A Nanobody Against Prefoldin Subunit 5

The surface this nanobody covers is mostly helical, with aromatic and aliphatic side chains set among glutamines and lysines. It belongs to prefoldin subunit 5 from Pancrustacea. All structures and binding effects here are computed, and would need experiments to confirm them.

Target: MASSSKGSGPQVIDISKLNLEQLTSLKNQLDQELQFFNESLQQLKIAQLKFNESGECIDKLTPESKGKELLVPLTSCMYVPGSIADAEKLLIDVGTGYYVERDVNGAKDYFKRKVKFVTEQMEKIQKIASEKSKLREVVMDMMEIKLDQQLAVIKQQQQQQQGVAKA

Starting binder: QVQLVESGGGLVQAGGSLRLSCAASGSSDDLILEGWYRQAPGKQRDFLAVIFGGDDAYYADSVKGRFTISRDNAKNTAYLQMNSLKVEDTAVYYCAALYDDDNPTAYWGQGTQVTVSS

Numbering is sequential along each chain, with no antibody scheme. Mutations are always in the binder, and each step modifies the parent, the best design so far.

Problem: In CDR2, F52 rests against target L44, F117 and Q121, and D55 grazes target T96. In CDR3, L98 meets target F36 and F37. What is the predicted outcome of F52K, D55Y and L98I?

Solution: A reduction, with no reliable pose. Lysine in a largely nonpolar site is a plausible cause, though the mutations cannot be separated.

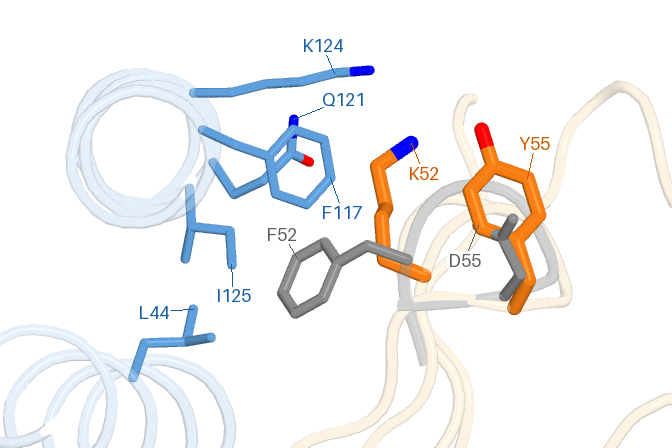
F52K and D55Y near target L44, F117 and Q121, with old side chains gray, new ones orange and target residues blue. Only one of the repeated predictions is pictured each time, with dashes for its possible hydrogen bonds; only those that persist from model to model count as bonds in the text.

Problem: P104 in CDR3 touches target I128, and its backbone hydrogen-bonds to target K132. Should P104I bind better or worse?

Solution: Worse, by prediction, and its placement is uncertain. Isoleucine is also nonpolar, so what goes missing may be proline's restraint on the loop.

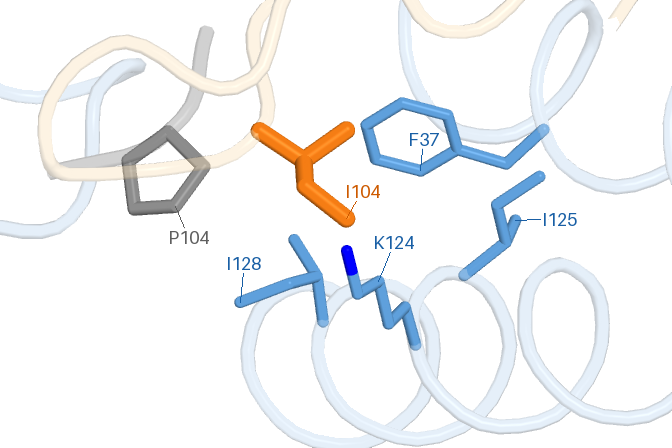
P104I near target I125 and I128.

Problem: F52 and D55 sit as before, while D56 touches target F117 and forms a salt bridge with target K114. What happens to affinity with F52G, D55N and D56N?

Solution: Predicted affinity falls, and no clear pose emerges. Losing either the ring or the bridging charge could be responsible.

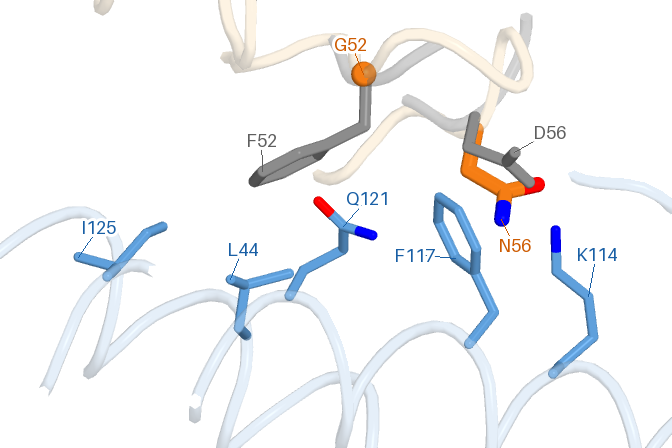
D56N and F52G on the parent's pose, near target L44, K114 and F117.

Problem: L33 in CDR1 contacts target F36 and I125, D56 pairs with target K114, and A96 in CDR3 meets target F36. Do L33M, D56N and A96K make a stronger binder or a weaker one?

Solution: A weaker one, in the model, with no dependable pose. Among other possibilities, a long, charged lysine may not fit where alanine meets an aromatic ring.

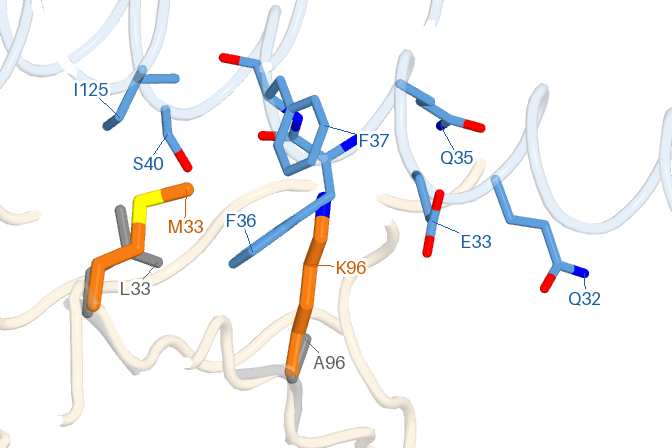
L33M and A96K on the parent's pose, near target F36 and I125.

Problem: Y58 in CDR2 lies against target A47, F51 and V118, L98 meets target F36 and F37, and D100 in CDR3 brushes target K124. What is the net effect of Y58F, L98Q and D100N?

Solution: A predicted net loss, with the pose unresolved. Polar glutamine may suit the two phenylalanines poorly, but it is not tested alone.

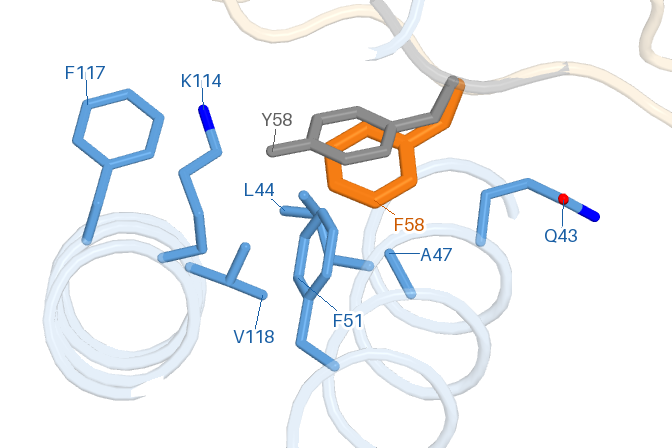
Y58F on the parent's pose, near target A47, F51 and V118.

Problem: L33 contacts target F36 and I125. If the binder carried L33I alone, would binding strengthen?

Solution: Yes, the predicted gain is large, and this becomes the parent. I33 keeps both partners, while framework W108 gains a hydrogen bond to the backbone of target Q32. Branching nearer the backbone may seat the binder better, though the contacts hardly explain so large a change.

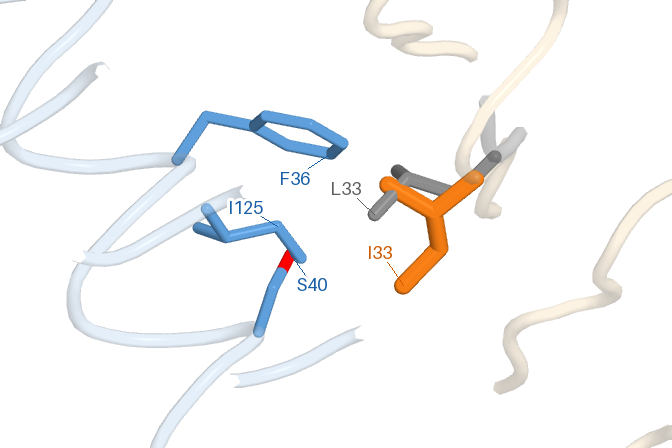
L33I near target F36, S40 and I125.

Problem: G54 in CDR2 has no lasting contact with the target. What is the binding outcome of G54E?

Solution: A predicted reduction. E54 finds no steady partner either, and the pose shifts. Binder L98 gains target I125, but binder F52, D56 and Y58 lose target Q121, F117 and F51, respectively. Glycine may permit a loop shape that positions these neighbours.

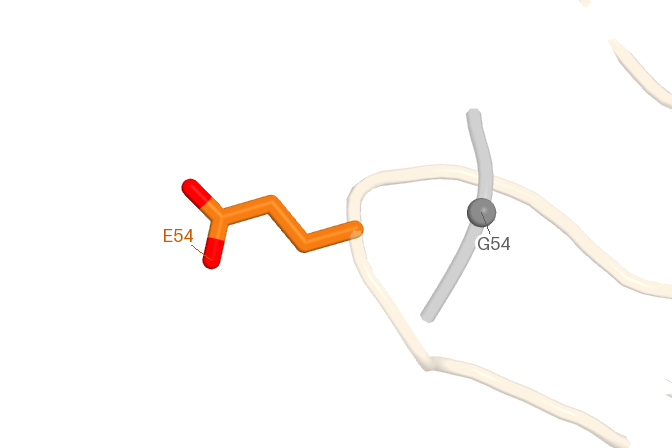
G54E, with the parent laid onto the new pose and no target residue close enough to draw.

Problem: Y58 now contacts target L44, A47 and F51, Y59 skims target G95, and L98 touches target F37. Do Y58G, Y59M and L98P bind better or worse than the parent?

Solution: Far worse, by prediction, with no trustworthy pose. Glycine removes a broad contact and proline may distort CDR3, so either could contribute.

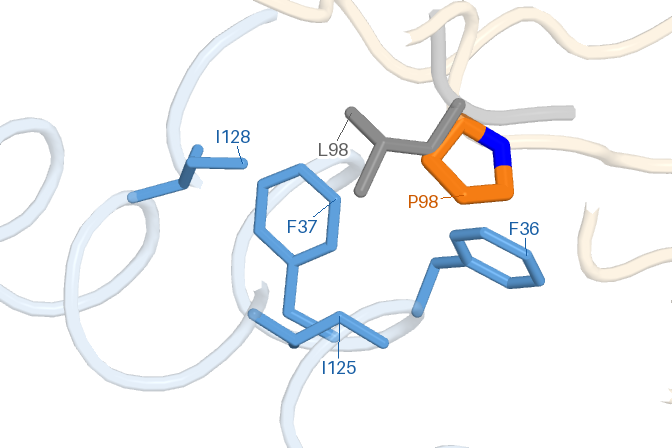
L98P near target F36 and F37.

Problem: I33 meets target F36 and I125, F52 meets target L44, F117 and Q121, and P104 meets target I128 and K132. What happens to affinity with I33R, F52L and P104D?

Solution: Computed affinity falls sharply, and the binder cannot be placed with confidence. Two new charges at mostly hydrophobic contacts are plausible culprits.

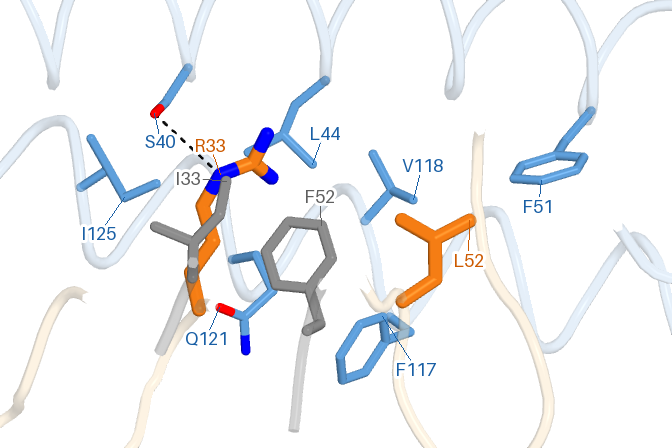
I33R and F52L near target L44, F117 and I125.

Problem: Y58 contacts target L44, A47 and F51, L98 touches target F37, and D100 has no steady partner. Do Y58D, L98Y and D100N make a stronger binder or a weaker one?

Solution: A stronger one, as modelled, and all three are carried forward. Y98 spans target F36, F37, I125 and I128, while N100 touches target Q121 and hydrogen-bonds to target K124. D58 only brushes target Q43 and I46.

The pose shifts: binder I32 gains target F117 and Q121, I33 trades target F36 for S40, and framework Y37 and F47 lose target E39 and Q43, respectively. A ring bridging two helical segments is an appealing explanation, but this step cannot assign credit.

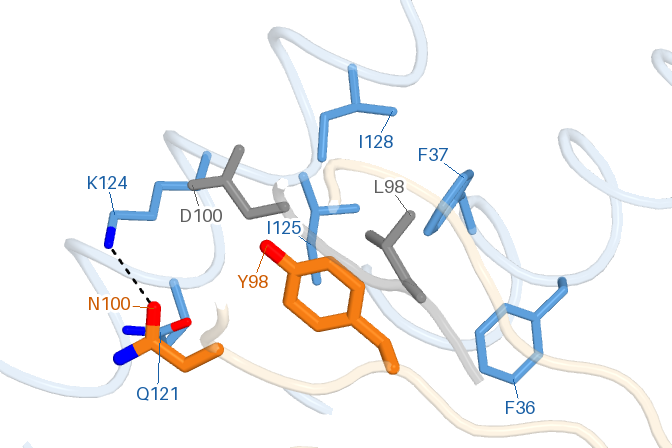
L98Y and D100N near target F36, F37, K124 and I128.

Problem: In CDR1, I32 meets target F117 and Q121, and I33 meets target S40, Q43 and L44. D56 now hydrogen-bonds to target Q43 and forms a salt bridge with target K50. What is the net effect of I32L, I33T and D56L?

Solution: A large predicted loss. L32 keeps only target Q121, and T33 touches target F36 and hydrogen-bonds to target S40. L56 touches target Q43 and A47 without the aspartate's polar bonds. Binder F52 and W108 also lose target F51 and F36, respectively. One new hydrogen bond probably cannot repay all this.

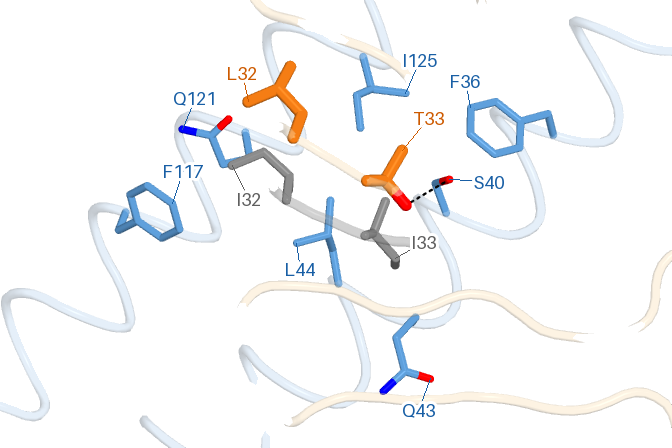
I33T and I32L near target S40, Q43 and F117.

Problem: I33 sits as before, Y98 spans its four hydrophobic partners, and N100 hydrogen-bonds to target K124. Would I33M, Y98L and N100K strengthen binding?

Solution: No, it is predicted to weaken greatly, and no firm pose is found. K100 could repel target K124, while L98 offers less surface.

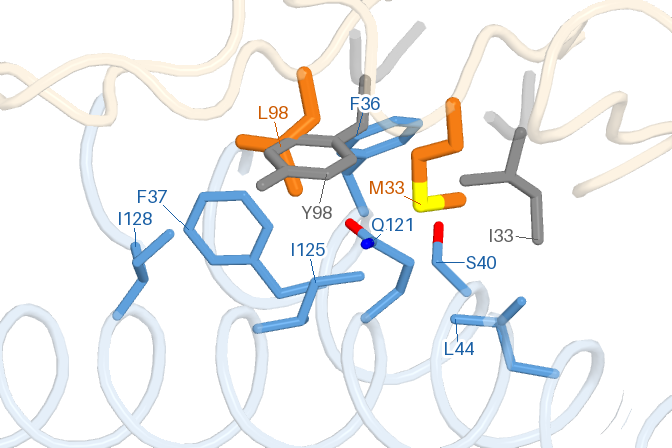
Y98L and I33M near target F36, F37 and L44.

Problem: Y98 lies among target F36, F37, I125 and I128. What is the binding outcome of Y98W?

Solution: A large predicted reduction, without a convincing pose. Tryptophan is aromatic too, but its double ring may be too bulky here.

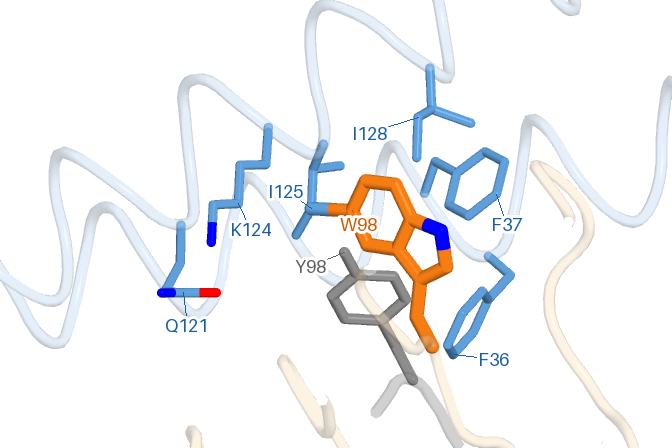
Y98W near target F36, F37, I125 and I128.

Problem: From those same four contacts, does Y98L alone bind better or worse?

Solution: Far worse, by prediction. L98 keeps three partners but misses target F36, and the pose shifts. Among other changes, binder I32 trades target F117 for K124 and I125, and I33 loses target Q43. This reversal isolates the value of tyrosine, which seems to fit where leucine falls short and tryptophan crowds.

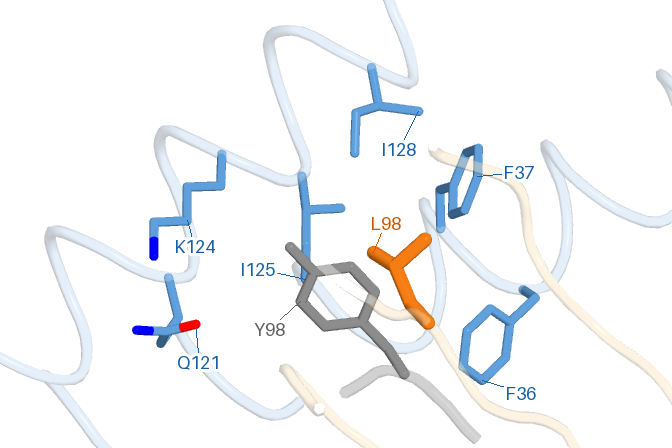
Y98L near target F36, F37, I125 and I128.

Problem: I33 contacts target S40, Q43 and L44, D55 sits near the like-charged target D93, and P104 touches target I128. What happens to affinity with I33Q, D55K and P104L?

Solution: Predicted affinity drops steeply, leaving the pose in doubt. Any relief of repulsion may be outweighed by losing the isoleucine and proline.

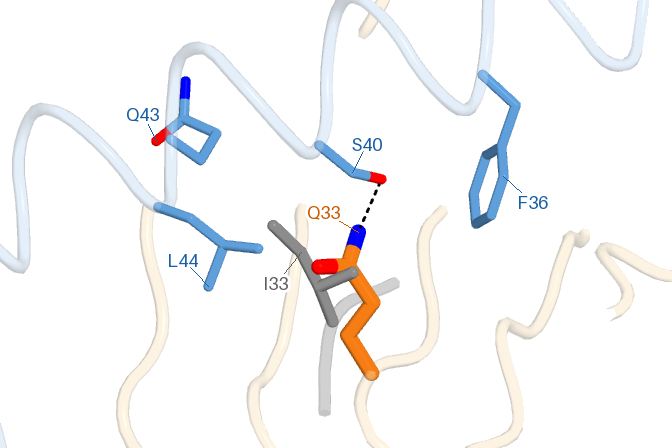
I33Q near target S40, Q43 and L44.

Problem: I32 meets target F117 and Q121, D58 grazes target Q43 and I46, and A97 in CDR3 grazes target F36. Do I32N, D58I and A97L make a stronger binder or a weaker one?

Solution: A much weaker one, in the model, with no settled pose. Asparagine may forfeit nonpolar contact, and the two larger side chains may crowd their surroundings.

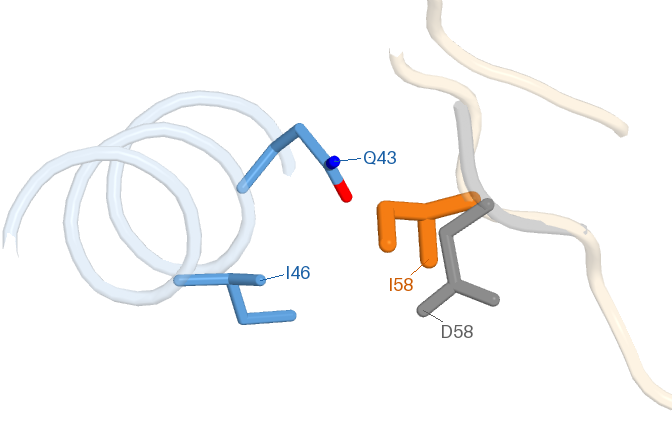
D58I on the parent's pose, near target Q43 and I46.

Problem: D58 makes only light contact with target Q43 and I46. What is the net effect of D58Y, which restores the starting residue?

Solution: A large predicted loss. Y58 merely brushes target A47, and the pose shifts. Binder I33 loses target L44, F52 loses target V118, and D56 loses its backbone hydrogen bond to target Q43. In this parent, aspartate apparently helps by letting its neighbours settle.

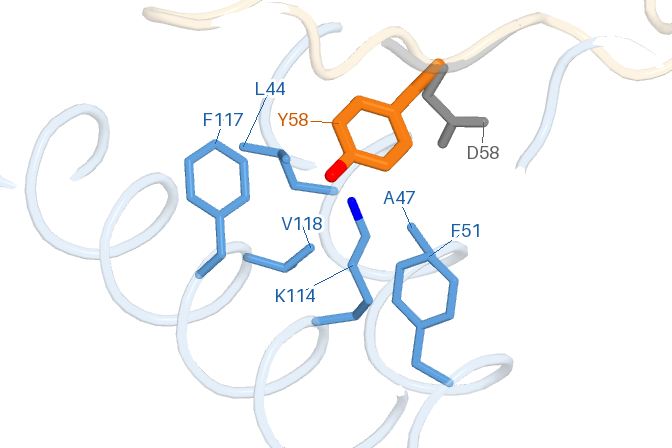
D58Y, with the parent laid onto the new pose, near target L44, A47 and F51.

The best design carries L33I, Y58D, L98Y and D100N. It is predicted to bind far better than the start, with a confidently modelled interface.

Final binder: QVQLVESGGGLVQAGGSLRLSCAASGSSDDLIIEGWYRQAPGKQRDFLAVIFGGDDADYADSVKGRFTISRDNAKNTAYLQMNSLKVEDTAVYYCAAYYNDDNPTAYWGQGTQVTVSS

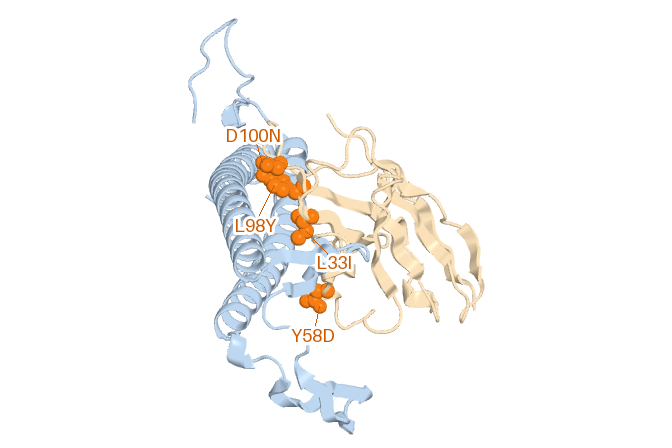
The final complex, with the target pale blue, the binder pale orange and side chains that differ from the start as orange spheres.

What does this target want? The predictions favor tyrosine at binder position 98, against target F36, F37, I125 and I128, and isoleucine at 33, against target S40, Q43 and L44. They also favor aspartate at 58, glycine at 54 and proline at 104, perhaps for the pose and loop shapes these allow.

Other contacts are never tested singly. Binder I32 and F52 cover hydrophobic patches at target F117 and at L44, A47, F51 and V118, respectively. Binder D56 and N100 supply polar partners for target Q43, K50 and K124, while binder Y37, A96, A106 and W108 surround target F36.

The predictions argue against leucine or tryptophan at 98, against restoring tyrosine at 58 in the final design and, less directly, against charges at the hydrophobic contacts.